# Ranking nanobody variants against a barstar domain protein

The target is a barstar (barnase inhibitor) domain-containing protein: MNNQTIYIAKGQEKQIIKKYNLKNYYIAKLDGSNIHTFSDYMNAIIIAFQFPKNMFINTNSIDAYNDWMRDLTWIDQYDGYILIIENFEQMMSSYPKEKGIIMDEFRETICPFWKDEVLHTVVDGKAKGFFVLLVD

The starting binder is a 120-residue nanobody: EVQLVESGGGLVQAGGSLRLSCAASGFAVRLALMDWYRQAPGKQRVVVASISKGGSIMYSNSVKGRFTISRDNAKNTVYLQMNSLKPEDTAVYYCAALYRDEYGITELYWGQGTQVTVSS

The predicted pose of the binder on its target:
Amino acid sequence: MNNQTIYIAKGQEKQIIKKYNLKNYYIAKLDGSNIHTFSDYMNAIIIAFQFPKNMFINTNSIDAYNDWMRDLTWIDQYDGYILIIENFEQMMSSYPKEKGIIMDEFRETICPFWKDEVLHTVVDGKAKGFFVLLVD
Amino acid sequence: EVQLVESGGGLVQAGGSLRLSCAASGFAVRLALMDWYRQAPGKQRVVVASISKGGSIMYSNSVKGRFTISRDNAKNTVYLQMNSLKPEDTAVYYCAALYRDEYGITELYWGQGTQVTVSS
């Protein structure tokens, strides 16, 4: 299963985790109905992926976000990562451009890094799963 | 059903004290990362204090030495004791929880917020 962003049916999260033996993944879930702005999203991700709290104050830096999402050394004991976004249609529904940028970064930067680029940029680097599951 | 309910906000004069409570249901607070956030008018929501599952505590520099986060596992409640309050502390204060369930899914929850107003 390739690193990707996919829609799944509501309630399938546990079945997918069991079917593909993803128990050793770091799995974070967000409620998109509570995420209205880009800053709301950044705060949610910072908390959900347990970013070190003493180093990240600016919730408007997409570049810092991309660097941290390609680092994740503070939660590296896992075989991979899963982000579940419930109520995805509601997430940032008034800001579709910024929402699109976030989804493009997963598709073009974060998921490809963990699939392949990490193997070429880190000595003895190891590919990891990275999935974004969208639920409505 | 997970719920976080903040209480204890109000109006207080500068130099005064308030104690905020965050009553949790649907999970045990000892099993979660529990945070206090605040949002001043026109500002971004920012972390104030944090207590981990293991009991490690962090404060923002602006409140260190004046605020104390604590946890009462028997009451399933997290507290923020706020002393030496300043007008700059005026904000809506939010409780947040990061809780990993038995299926290995980690989810972020927010309370509704409680208003703290510090008059000069």
């Amino acid at each position: 299963m390739n690193n990707q962003t996919i829609y799944i049916a509501k309630g399938q999260e546990k079945q997918i985790i069991k079917k593909y033996n993803l128990k050793n993944y770091y799995i974070a879930k967000l409620d998109g109905s509570n995420i209205h702005t880009f800053s709301d999203y950044m705060n949610a991700i910072i908390i959900a992926f347990q970013f070190p709290k003493n180093m990240f104050i600016n919730t408007n830096s997409i570049d810092a976000y991309n660097d941290w999402m390609r680092d994740l050394t503070w939660i590296d004991q896992y075989d991979g990562y899963i982000l579940i976004i419930e109520n995805f249609e509601q997430m940032m529904s008034s800001y579709p451009k910024e929402k699109g940028i976030i989804m493009d970064e997963f598709r073009e930067t974060i998921c490809p890094f963990w699939k392949d680029e990490v193997l070429h940029t880190v000595v003895d680097g190891k590919a990891k799963g990275f999935f974004v599951l969208l639920v409505d | 059903e997970v719920q976080l309910v903040e209480s204890g906000g109000g109006l207080v004069q500068a130099g005064g004290s308030l104690r905020l409570s965050c009553a949790a249901s649907g999970f045990a607070v000892r099993l979660a990362l529990m945070d206090w956030y605040r949002q001043a008018p026109g500002k971004q929501r920012v972390v104030v204090a944090s207590i981990s599952k293991g009991g490690s505590i962090m404060y923002s520099n602006s409140v260190k030495g004046r605020f104390t986060i604590s946890r009462d596992n028997a009451k399933n409640t997290v507290y923020l004791q706020m002393n030496s309050l300043k007008p700059e502390d005026t904000a809506v204060y939010y409780c947040a929880a990061l809780y990993r369930d038995e299926y290995g899914i980690t989810e972020l929850y927010w309370g509704q917020g409680t208003q703290v107003t510090v008059s000069s």

Residues are numbered sequentially along each chain, not by an antibody scheme. All structures and binding outcomes here are computed rather than measured.

The site includes a target strand, Y26 to L30, and a helical surface bearing A44, I47, A48 and K53. The binder's CDR3 runs along the strand, where its T106 forms backbone hydrogen bonds with target I27 and K29. Binder Y37, L98, L108 and W110 gather around target I47, while CDR1 and CDR2 meet target K53. Each change is made on the best design so far, called the incumbent.

Design 1. Once L108P is introduced, the predicted interaction with the target weakens sharply. In the incumbent, this CDR3 leucine rests against target L30, A44 and I47, a nonpolar patch spanning strand and helix. With proline, the binder cannot be placed reliably. Proline has less reach and restricts the backbone, so it may both uncover the patch and distort the loop. The starting design remains the incumbent.

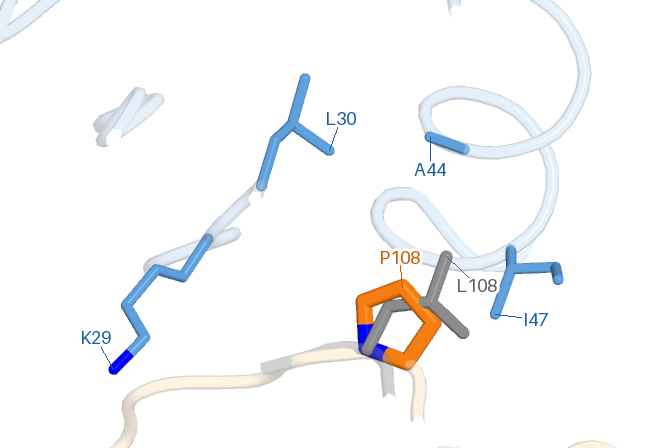
L108P near target K29, L30, A44 and I47, with the old side chain in gray, the new one in orange and target residues in blue. In every panel, a dashed line is a polar contact in that particular model; the text counts only contacts that most of the models share.

Design 2. L108D brings a large predicted loss in complex formation. The leucine's contacts with target L30, A44 and I47 give way to an uncertain binding arrangement. Aspartate is not far from leucine in size, but burying its charge among nonpolar side chains probably costs too much. Leucine stays.

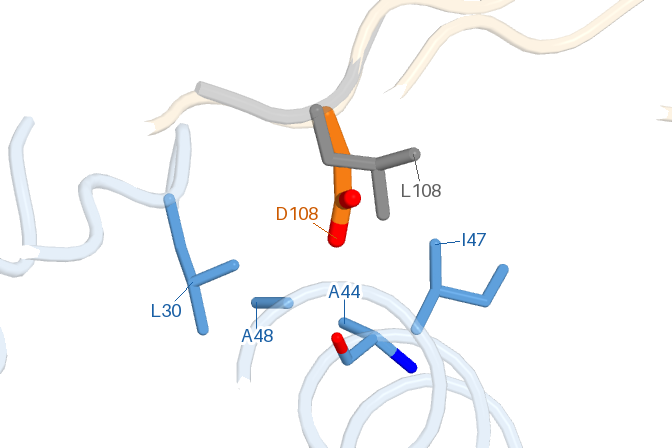
L108D laid onto the earlier design's pose, beside target L30, A44, I47 and A48.

Design 3. The binder with S50L is predicted to be a far weaker hit than the incumbent. The small CDR2 serine lies against target K53, and the leucine variant has no dependable docked structure. A bulkier, nonpolar side chain may crowd the lysine where it pairs with binder D35. The change is dropped.

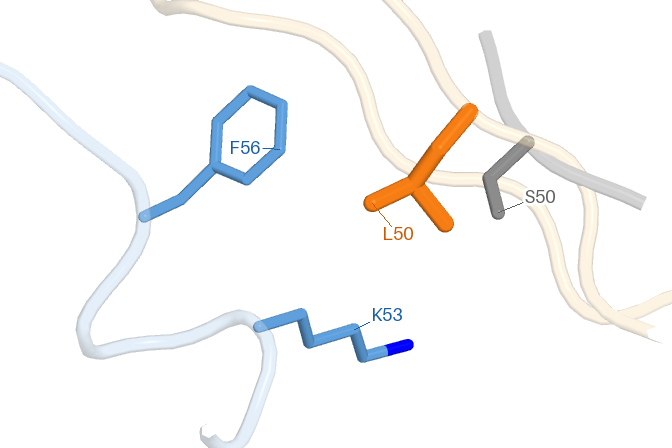
S50L with target K53 and F56.

Design 4. The Y103D variant is computed to bind the target better. The CDR3 tyrosine leans on target K14, whereas the aspartate holds no consistent contact; elsewhere, binder V47 now meets target K53. A negative charge may suit the neighborhood of K14, but no salt bridge appears in this model, so the contacts do not clearly explain the gain. Y103D is carried forward in the new incumbent.

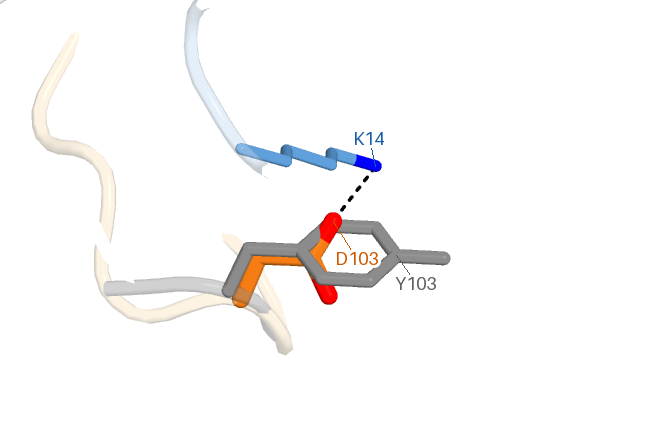
Y103D with target K14.

Design 5. The expected effect of D35Y is that binding gets much weaker. In CDR1, D35 forms a salt bridge with target K53. Tyrosine removes the negative charge and adds a large ring, and the model no longer settles on a way to dock the binder. Either lost charge pairing or crowding could be responsible. The incumbent stands.

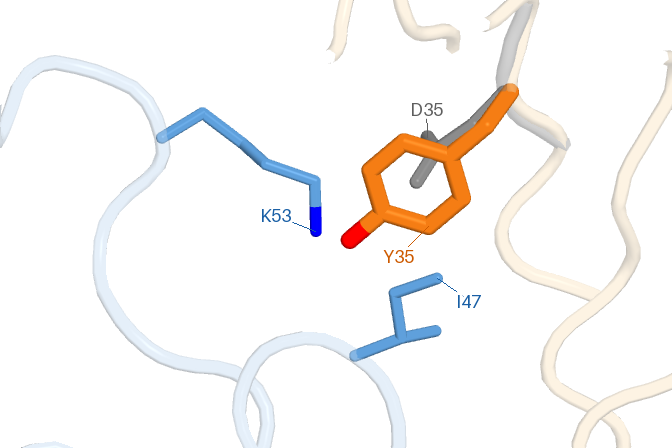
D35Y overlaid on the earlier design's pose, with target I47 and K53.

Design 6. After D35I, the predicted affinity is far lower. Isoleucine cannot replace the salt bridge to target K53 either, and the binder's placement is again unreliable. Because this smaller side chain also fares badly, loss of the charge is a more plausible shared cause than the bulk of a ring. D35 is kept.

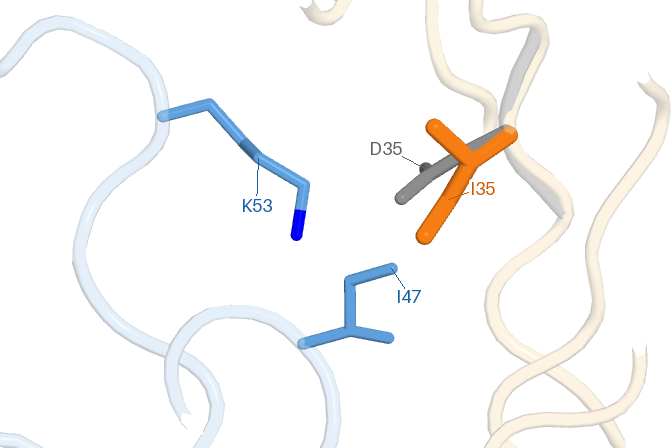
D35I superimposed on the earlier design's pose, with target I47 and K53.

Design 7. Once E107S is introduced, the modelled interaction strengthens greatly. The CDR3 glutamate lies against target K29 and forms a salt bridge with it, but also sits close to the negatively charged target E86. Serine keeps the contact with K29 while giving up both charge interactions. Relief from repulsion may outweigh the lost bridge, which is a reason to judge any charge pair together with its neighbors. E107S joins Y103D in the incumbent.

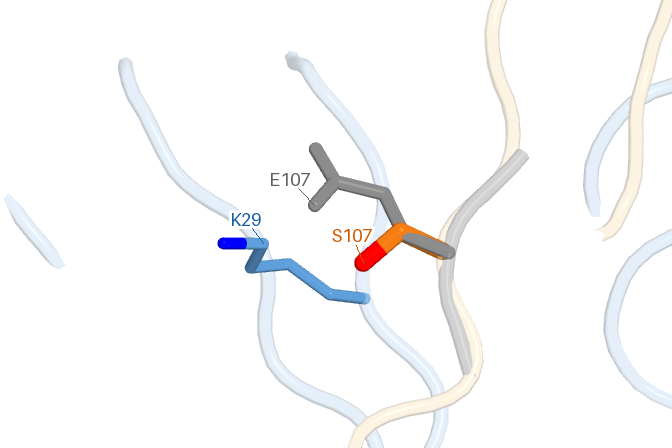
E107S with target K29.

Design 8. For L108W, the computed consequence is a large loss of binding. In the current incumbent, L108 makes a backbone hydrogen bond with target K29 as well as touching target L30, A44 and I47. The tryptophan variant yields no trustworthy complex. Its ring is hydrophobic but probably too large. Taken with proline and aspartate, this suggests that the patch selects for shape as well as nonpolar character. Leucine is retained.

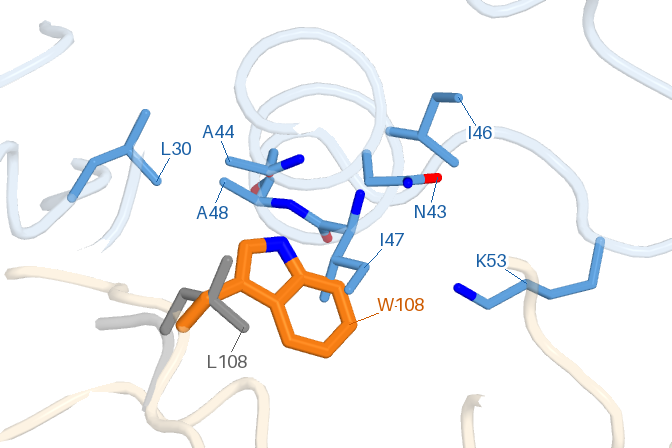
L108W laid onto the earlier design's pose, among target residues including L30, N43, A44, I47 and K53.

Design 9. The binder with I105Y is predicted to be about as strong a hit as the incumbent. The CDR3 isoleucine touches target I17 and K29, while tyrosine touches target I27 instead. Binder D103 gains a salt bridge with target K14 but loses a backbone hydrogen bond to target N21, and binder S50 picks up contact with target K53. These exchanges may roughly cancel, and the change is not adopted.

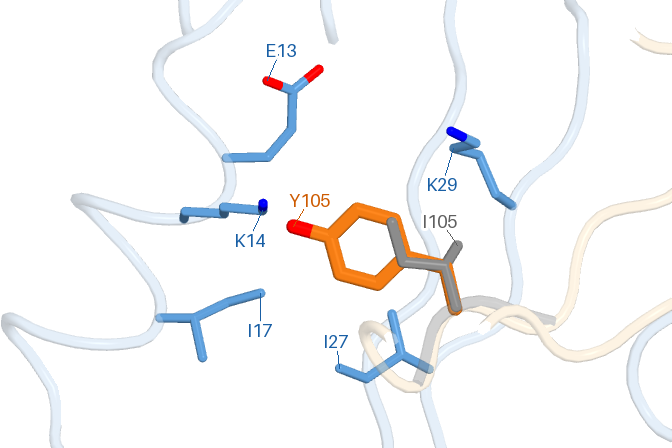
I105Y with target E13, K14, I17, I27 and K29.

Design 10. The L98N variant is expected to bind much worse. This CDR3 leucine sits against target I47, A48 and Q50, and with asparagine the binding geometry becomes uncertain. A polar amide is presumably a poor cover for the nonpolar surface of I47 and A48. The incumbent keeps L98.

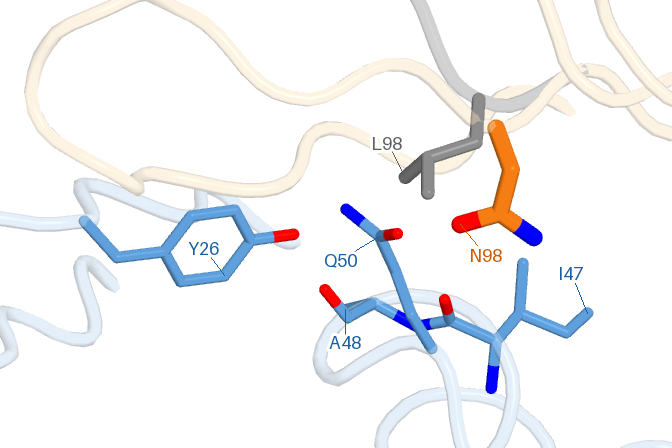
L98N overlaid on the earlier design's pose, with target Y26, I47, A48 and Q50.

Design 11. The predicted effect of L33D is that binding gets neither appreciably stronger nor weaker. The CDR1 leucine only grazes target K53, and aspartate finds no lasting partner. There seems to be little packing to lose here, and placing an acid near a lysine does not guarantee a salt bridge. The incumbent is unchanged.

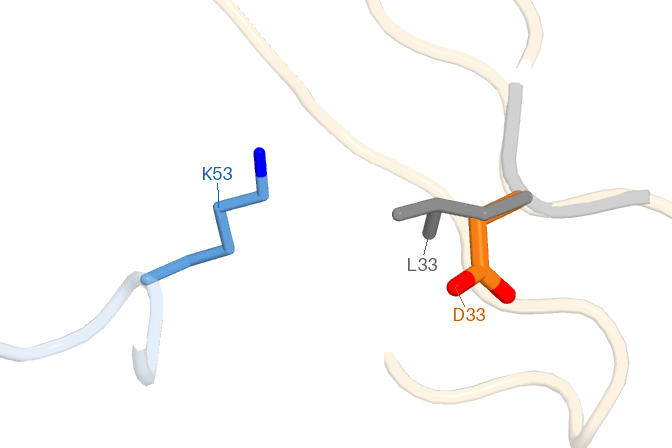
L33D with target K53.

Design 12. After L98E, the computed affinity is far lower. Where leucine covers target I47, A48 and Q50, glutamate leaves the binder without a well-defined position. As with asparagine, the likely problem is a water-loving group facing a largely nonpolar surface, this time with a full charge. The change is set aside.

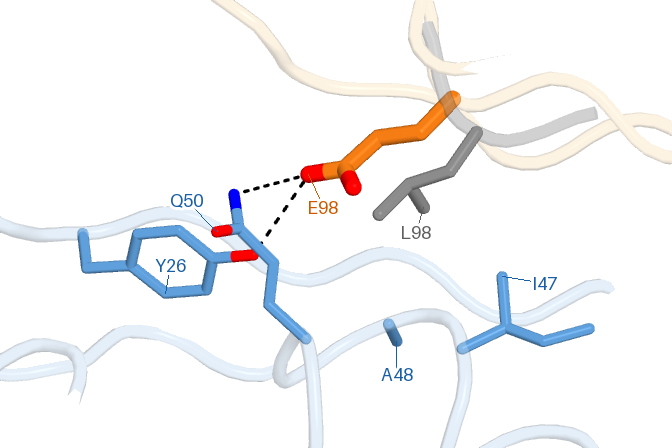
L98E with target Y26, I47, A48 and Q50.

Design 13. Once L33N is introduced, the predicted interaction strengthens. The leucine's glancing contact with target K53 is replaced by a similarly faint one between asparagine and target Q50, and binder S50 comes into contact with K53. A neutral polar residue may let the nearby side chains settle in a way that aspartate does not, though such light contacts leave the cause uncertain. L33N is carried forward with Y103D/E107S.

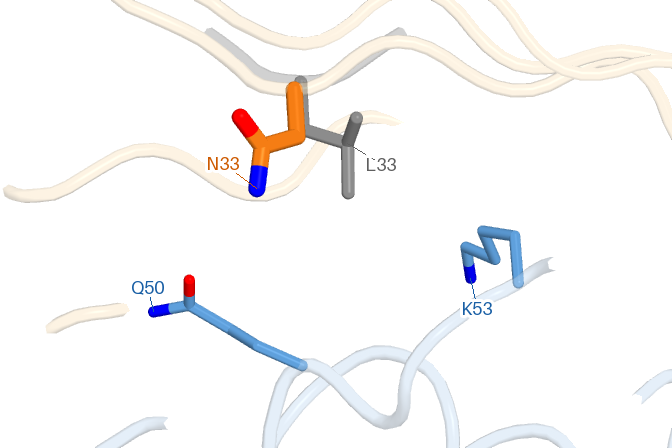
L33N with target Q50 and K53.

Design 14. L98A brings a predicted loss in complex formation. Alanine still reaches target I47, but not A48 or Q50. The effect spreads along CDR3: binder S107 loses contact with target K29, and binder L108 loses both its backbone hydrogen bond to K29 and its contact with target L30. The setback is smaller than with asparagine or glutamate, suggesting that nonpolar character preserves part of the fit while leucine's bulk helps seat the loop. L98 stays.

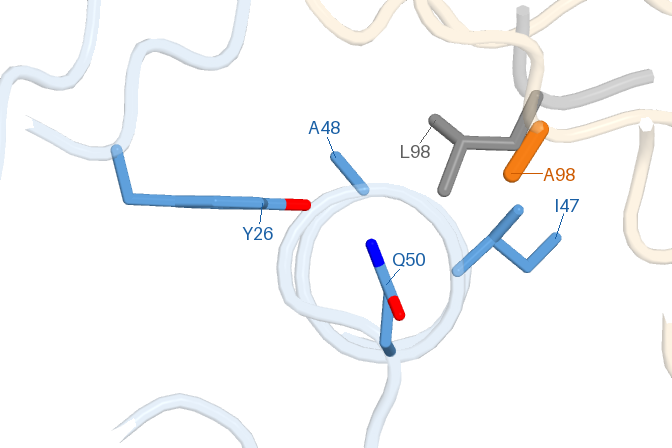
L98A with target Y26, I47, A48 and Q50.

Design 15. The binder with I105V is modelled as a hit comparable to the incumbent. Valine keeps the isoleucine's contacts with target I17 and K29 and adds target I27, while binder S50 loses touch with target K53. Alongside the tyrosine result, this suggests that position 105 tolerates hydrophobic side chains of different sizes. Isoleucine is retained.

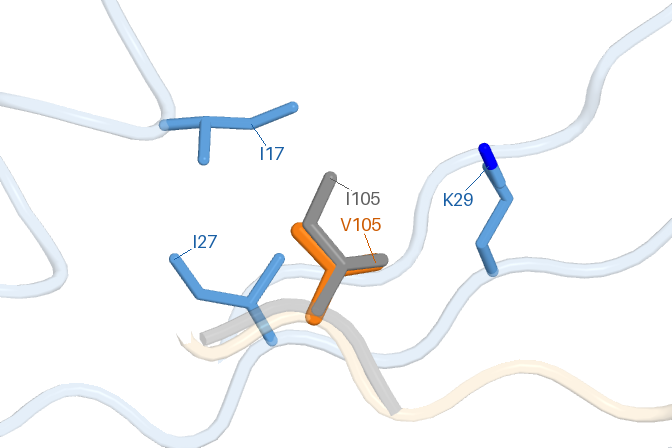
I105V with target I17, I27 and K29.

The best design overall carries L33N/Y103D/E107S. It is predicted to bind far better than the start, and its interface is modelled with confidence. Its sequence is: EVQLVESGGGLVQAGGSLRLSCAASGFAVRLANMDWYRQAPGKQRVVVASISKGGSIMYSNSVKGRFTISRDNAKNTVYLQMNSLKPEDTAVYYCAALYRDEDGITSLYWGQGTQVTVSS

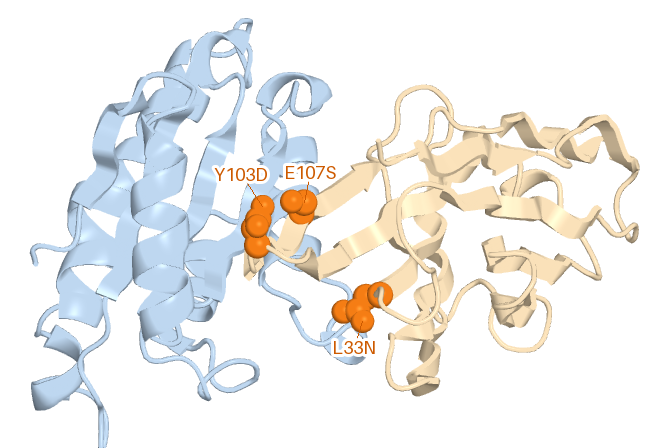
The whole final complex, with the target in pale blue, the binder in pale orange and the side chains of L33N/Y103D/E107S as orange spheres.

For this target, the predictions favor a binder with leucine at both 98 and 108, covering the nonpolar surface around target I47, and aspartate at 35 to pair with target K53. They also favor small, neutral serine over leucine at binder position 50, and over glutamate at 107, near target K29 and E86. In the final model, the backbone of binder T106 and L108 pairs with the target strand, and framework Y37 and W110 flank target I47, although T106, Y37 and W110 are untested here.

Among the more lightly engaged binder positions, the predictions prefer asparagine at 33 and aspartate at 103, for less certain reasons, while 105 accepts isoleucine, valine or tyrosine. They argue against polar or undersized residues at 98, against proline, negative charge or a bulky ring at 108, and against trading the acid at 35 for a hydrophobic side chain.